# Replacements in a nanobody against a Rickettsia tetratricopeptide repeat protein

The target was a tetratricopeptide repeat family protein from Rickettsia.

Target sequence, possibly a single domain: MNNEEKFAYAAYLGRIGWYYRTWSDPKKAIEYDTKAKQVFDEVKGYDSIKCNVVFGSAISNIQLGNLEEAEKNIQMMEDMFNQNLVDQTDIATIYYAKAKLFNI

Starting nanobody (VHH), numbered sequentially rather than by an antibody scheme: QVQLVESGGALVQPGGSLRLSCAASGFLVEYYNSRWYRQAPGKEREWVAGMAISGIVKSYEDSVKGRFTISRDDARNTVYLQMNSLKPEDTAVYYCNVVNNVEYWGQGTQVTVSS

All structures and binding effects here were computed, not measured.

## Design 1: I53L

The binder's Ile53, in CDR2, rested against target helix residues Ser48, Ile49 and Asn52. Given I53L, the nanobody was predicted to bind worse, so the starting sequence remained the parent, the best design so far and the base for the next.

Leucine reached the same residues, but the binder's neighbouring Ser54 lost its backbone hydrogen bond to target Asn52. Moving the side chain's branch point probably nudged the loop out of position.

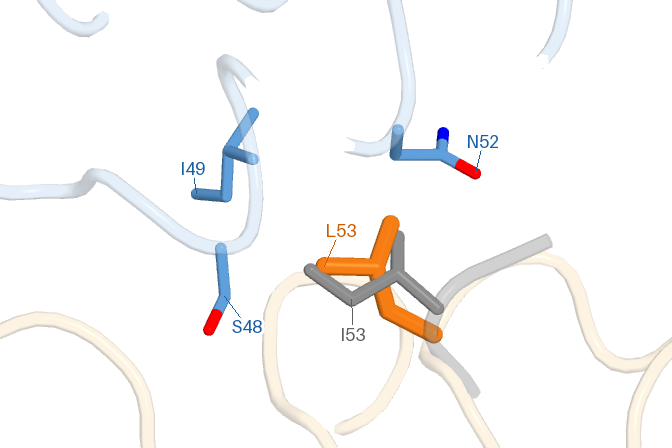
I53L beside target Ser48, Ile49 and Asn52, with the old side chain gray, the new one orange and target residues blue. Throughout, dashed lines are the polar contacts of just the one model drawn; some don't hold up in repeat predictions, and the text doesn't count them.

## Design 2: N33Y, S59I and V99T

In CDR1, Asn33 hydrogen-bonded to target Ser48, Asp87 and Asp90 and touched Thr89. Ser59 in CDR2 had no lasting contact, and Val99 in CDR3 grazed target Asp87. Relative to the parent, the three replacements made the modelled interaction stronger, and all were carried forward.

Tyr33 lay against target Ser48, Val86, Asp87 and Asp90, keeping a hydrogen bond to Asp90. Ile59 met target Gln88 and Thr89, the binder's Trp47 also reached Gln88, and Thr99 found no regular partner. In exchange, binder Tyr31 left target Phe7, and binder Asn100 lost its contact with target Tyr46 and its hydrogen bond to the Ser48 backbone. Broader packing plausibly outweighed these losses, though no single replacement could take the credit.

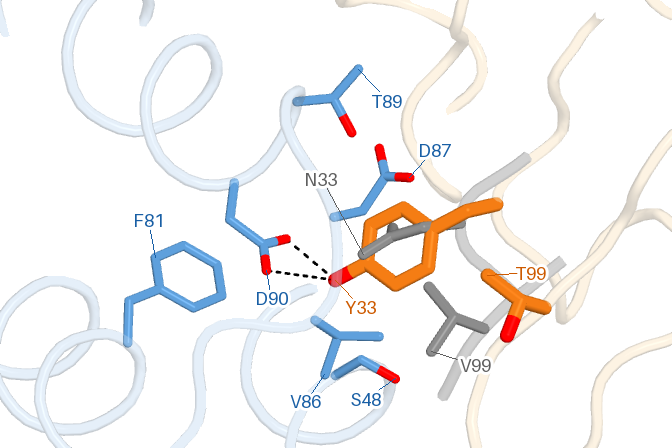
N33Y and V99T with target Ser48, Val86, Asp87, Thr89 and Asp90.

## Design 3: N100R

Asn100 in CDR3 only brushed target Ser48, Ile49 and Val86. Carrying N100R, the binder was expected to bind far worse than the parent, which was kept.

The variant could not be placed reliably on the target. Arginine may have been too long for the space, since even a lightly contacting residue can have little room to grow.

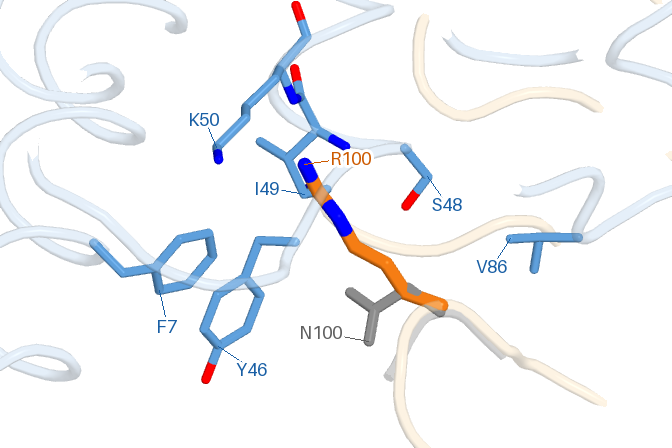
N100R laid onto the parent's pose, near target Tyr46, Ser48, Ile49, Lys50 and Val86.

## Design 4: Y33A

The binder's Tyr33 covered target Ser48, Val86, Asp87 and Asp90 and hydrogen-bonded to Asp90. With Y33A, predicted binding was worse, and tyrosine stayed.

Alanine only skimmed target Asp87 and Thr89, and a regained contact between binder Asn100 and target Tyr46 did not compensate. The tyrosine's packing, its hydrogen bond or both apparently mattered, but alanine removed the two together.

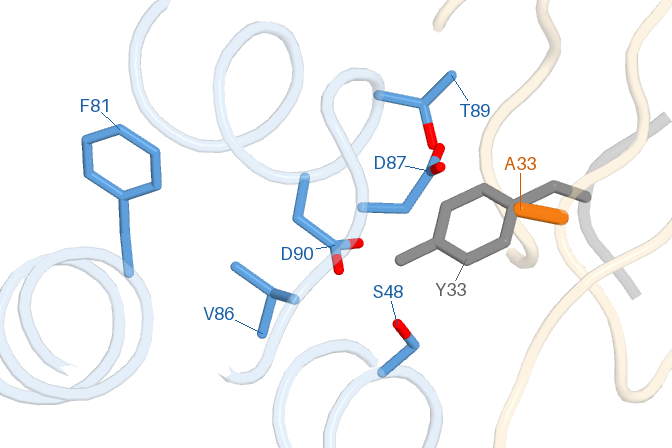
Y33A with target Ser48, Val86, Asp87, Thr89 and Asp90.

## Design 5: Y31I, R35I and I56E

In CDR1, Tyr31 leaned on target Ala11 and Arg15, and Arg35 formed a salt bridge with target Asp87. Ile56 in CDR2 sat against target Trp18 and Tyr96. Together, the replacements made the computed interaction far weaker than the parent's, and none was kept.

No dependable binding arrangement emerged. Losing an aromatic ring, removing a salt bridge and putting a charge against aromatic side chains were all plausible causes that this design could not separate.

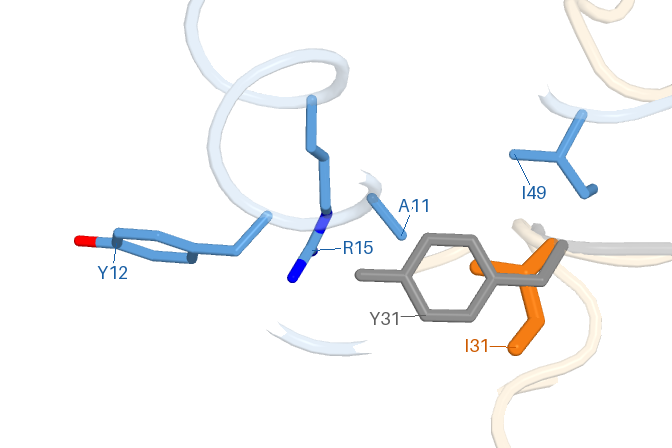
Y31I laid onto the parent's pose, with target Ala11, Tyr12, Arg15 and Ile49.

## Design 6: S54T

Ser54 in CDR2 nestled against target Trp18 and Phe55 and made a backbone hydrogen bond to Asn52. Carrying S54T, the nanobody was predicted to bind far worse than the parent, so serine was retained.

The variant's position on the target was uncertain. Threonine adds only a methyl group, but branching so near the backbone may have crowded the aromatic rings or strained the loop.

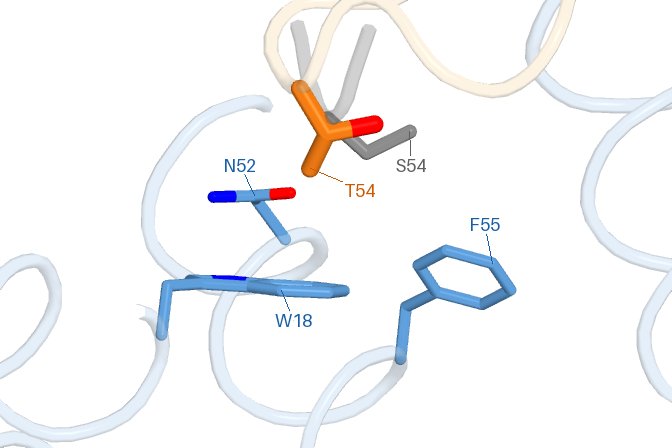
S54T with target Trp18, Asn52 and Phe55.

## Design 7: I59P

The binder's Ile59 lay on target Gln88 and Thr89. Given I59P, the binder was expected to hold the target far less well, and the parent stood.

There was no trustworthy model of the new contacts. Proline restricts the backbone and lacks an amide hydrogen, so it may have distorted this end of CDR2 as well as giving up isoleucine's reach.

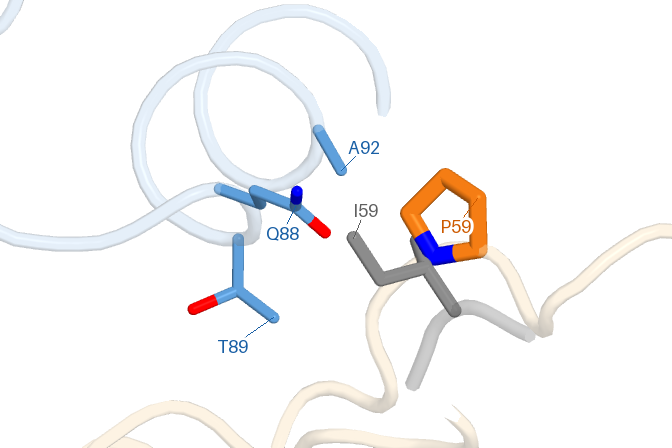
I59P laid onto the parent's pose, with target Gln88, Thr89 and Ala92.

## Design 8: I59V

This replacement took one carbon from the same Ile59 that touched target Gln88 and Thr89. Relative to the parent, I59V made the predicted interaction far weaker, and it was dropped.

Valine made only a glancing contact with target Ala92. As with proline, the side chain probably fell short of Gln88 and Thr89, although the penalty was large for so small a change.

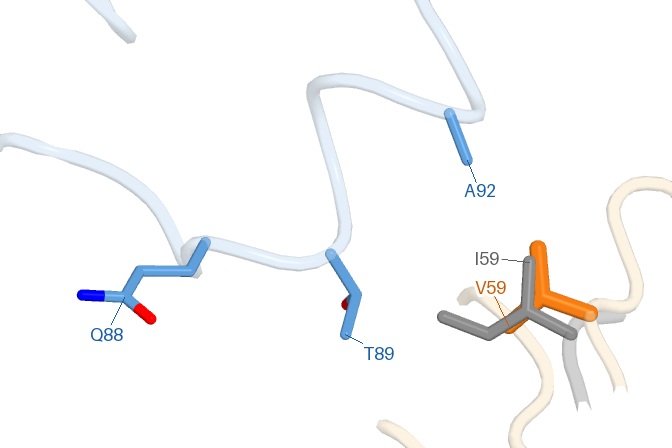
I59V with target Gln88, Thr89 and Ala92.

## Design 9: Y31F

The binder's Tyr31 rested on target helix residues Ala11 and Arg15. Carrying Y31F, which removed just the hydroxyl, the binder was computed to bind better and became the new parent.

Phe31 kept target Ala11 and touched Ile49 in place of Arg15. A purely nonpolar ring likely settled more easily against these hydrophobic side chains, with no hydroxyl needing water or a bonding partner.

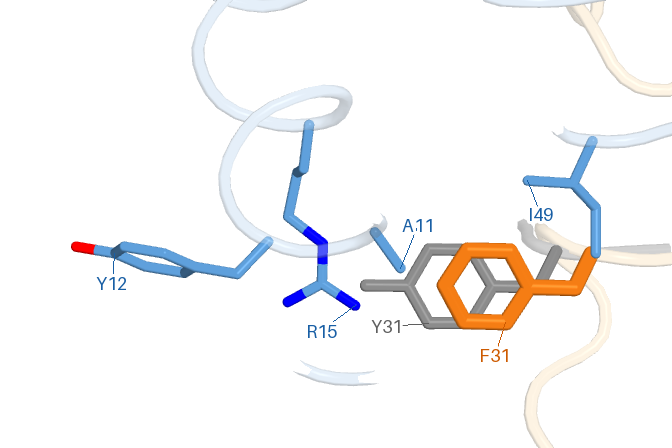
Y31F with target Ala11, Tyr12, Arg15 and Ile49.

## Design 10: R35K

The binder's Arg35 formed a salt bridge with Asp87 in a target loop. With R35K, predicted binding was about the same, so the parent kept arginine.

Lysine made the same salt bridge, suggesting that positive charge counted for more here than the shape of the group carrying it.

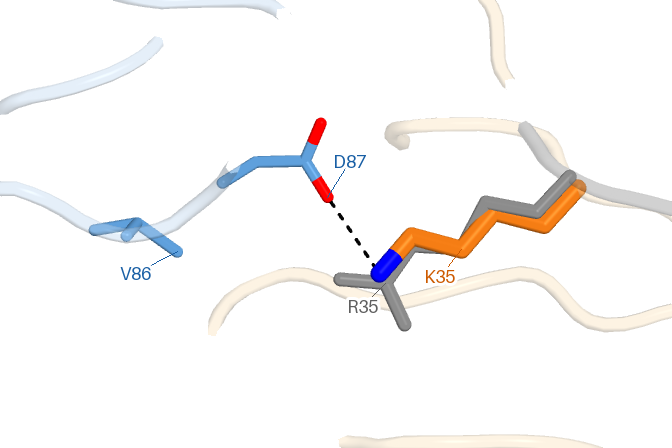
R35K with target Val86 and Asp87.

## Design 11: I53K

In this parent, the binder's Ile53 contacted target Ser48 and Asn52. I53K made the modelled interaction far weaker and was not carried forward.

No convincing placement was found. Lysine would probably have pressed a charge against the target helix without a compensating partner. Taken with I53L, this suggested that both isoleucine's shape and its nonpolar character mattered.

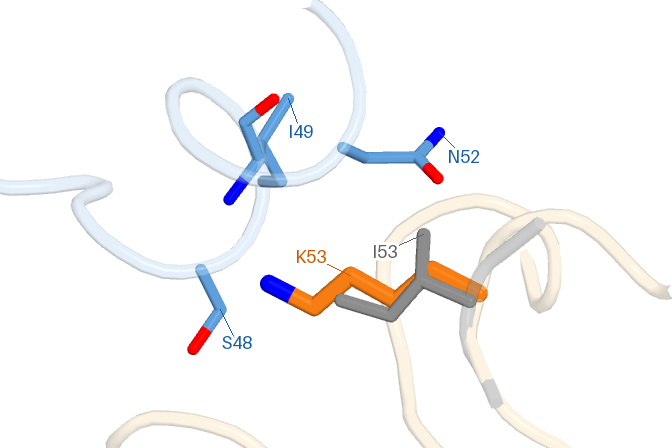
I53K laid onto the parent's pose, with target Ser48, Ile49 and Asn52.

## Design 12: G50E

Gly50 in CDR2 made only faint contact with target Thr89. Carrying G50E, the binder was predicted to bind far worse than the parent, which stayed in place.

Glutamate packed against Thr89 but brought its negative charge close to target Asp87. Binder Tyr33 also lost target Val86, and binder Trp47 lost target Gln88. Repulsion between the carboxylates was the likeliest explanation.

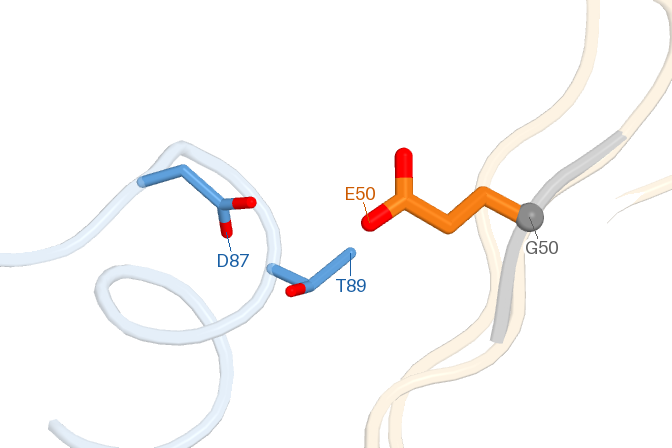
G50E with target Asp87 and Thr89, the parent laid onto the variant's pose.

## Design 13: G50S

The binder's Gly50, still just grazing target Thr89, was next changed to serine. Given G50S, the nanobody was expected to bind better, and it became the parent.

Serine itself hardly touched Thr89, but binder Tyr33 gained contact with that residue and a hydrogen bond to the backbone of target Asp87. Tyr33 lost target Val86, while binder Trp47 and Ile59 both lost target Gln88. A small neutral side chain may have helped seat Tyr33 without glutamate's repulsion, though these mixed changes did not fully explain the gain.

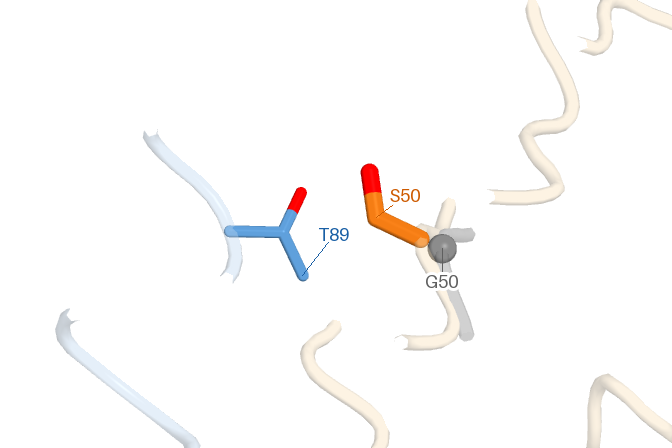
G50S with target Thr89.

## Design 14: Y33F, M51Q and V57H

The binder's Tyr33 now lay on target Ser48, Asp87, Thr89 and Asp90, hydrogen-bonding to Asp90 and the Asp87 backbone. In CDR2, Met51 brushed target Thr89, and Val57 sat among target Phe55, Ala92, Thr93 and Tyr96. Relative to the parent, the replacements made the computed interaction far weaker, and all were discarded.

The complex could not be modelled with confidence. Phenylalanine lacked tyrosine's hydrogen-bonding hydroxyl, histidine may have been too large and polar for valine's niche, and glutamine could have unsettled CDR2. Their individual effects remained unknown.

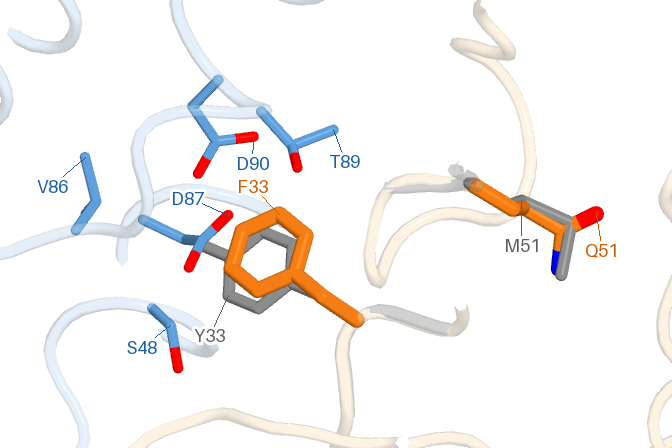
Y33F and M51Q laid onto the parent's pose, with target Ser48, Asp87, Thr89 and Asp90.

## Design 15: Y33G, I53V and I56Q

The binder's Tyr33 engaged target Ser48, Asp87, Thr89 and Asp90. Its Ile53 touched target Ser48, Ile49 and Asn52, and its Ile56 met target Trp18 and Tyr96. Carrying all three replacements, the binder was predicted to bind far worse, leaving the parent unchanged.

Its placement was again unreliable. Stripping away the tyrosine was consistent with the loss from Y33A, but shortening position 53 or making position 56 polar could also have contributed.

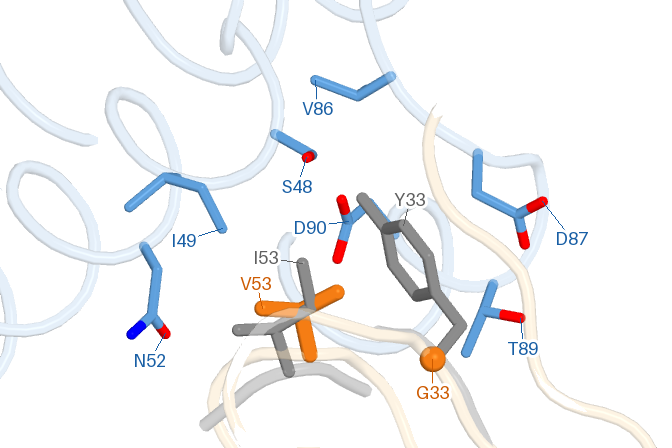
Y33G and I53V laid onto the parent's pose, with target Ser48, Ile49, Asn52, Asp87 and Asp90.

## Design 16: F31S

The binder's Phe31 lay against target Ala11 and Ile49. With F31S, expected binding was far worse, so phenylalanine stayed.

Serine scarcely reached Ile49. Elsewhere, binder Tyr33 lost target Thr89, binder Val57 lost target Phe55, and binder Asn100 lost a hydrogen bond to target Ser48. New CDR3 contacts, Asn100 with target Ile49 and Asn101 with target Tyr46, did not make up the difference. The ring probably served as a hydrophobic anchor that steadied the wider interface.

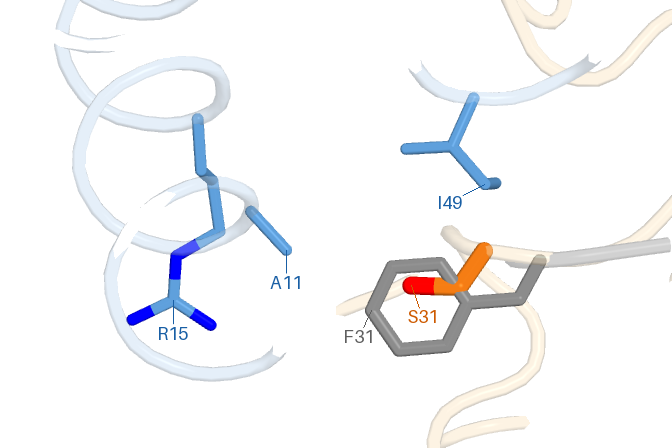
F31S with target Ala11, Arg15 and Ile49.

## The resulting nanobody and the target's preferences

The best overall was design 13, carrying Y31F, N33Y, G50S, S59I and V99T. It was predicted to bind far better than the starting nanobody, with a confidently modelled interface.

Final sequence: QVQLVESGGALVQPGGSLRLSCAASGFLVEFYYSRWYRQAPGKEREWVASMAISGIVKIYEDSVKGRFTISRDDARNTVYLQMNSLKPEDTAVYYCNVTNNVEYWGQGTQVTVSS

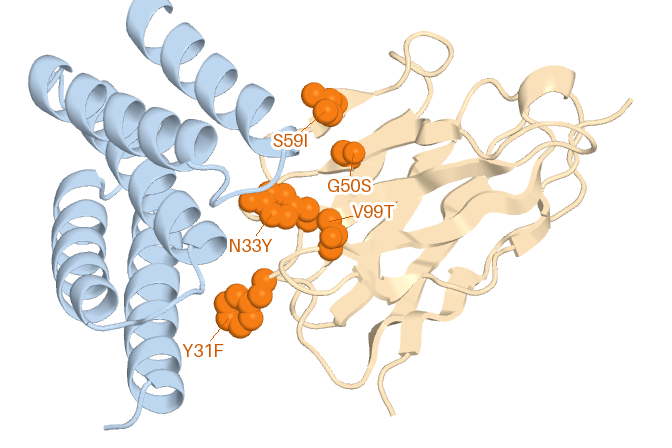
The whole final complex, with the target pale blue, the binder pale orange and side chains that differ from the start as orange spheres.

In CDR1, the predictions favored a nonpolar ring at position 31 against target Ala11 and Ile49, and tyrosine at 33 to pack and hydrogen-bond around target Asp87 and Asp90. Either arginine or lysine at 35 paired with Asp87. The binder's Glu30 formed a salt bridge with target Arg15, but was never varied.

In CDR2, they favored a close fit: serine at 50, isoleucine at 53 against the target helix, serine at 54 beside target Trp18 and Phe55, and isoleucine at 59. The binder's Ile56 and Val57 covered the target's aromatic patch of Trp18, Phe55 and Tyr96, which likely suited nonpolar side chains, although both were changed only in combinations. In CDR3, Asn100 hydrogen-bonded to target Ser48.

The predictions argued against trading the rings at binder positions 31 and 33 for small side chains, placing a negative charge near target Asp87, and putting long, positively charged residues at binder positions 53 or 100. They also disfavored the seemingly conservative I53L, S54T and I59V, where side-chain length and branching appeared to matter even when the chemistry was preserved.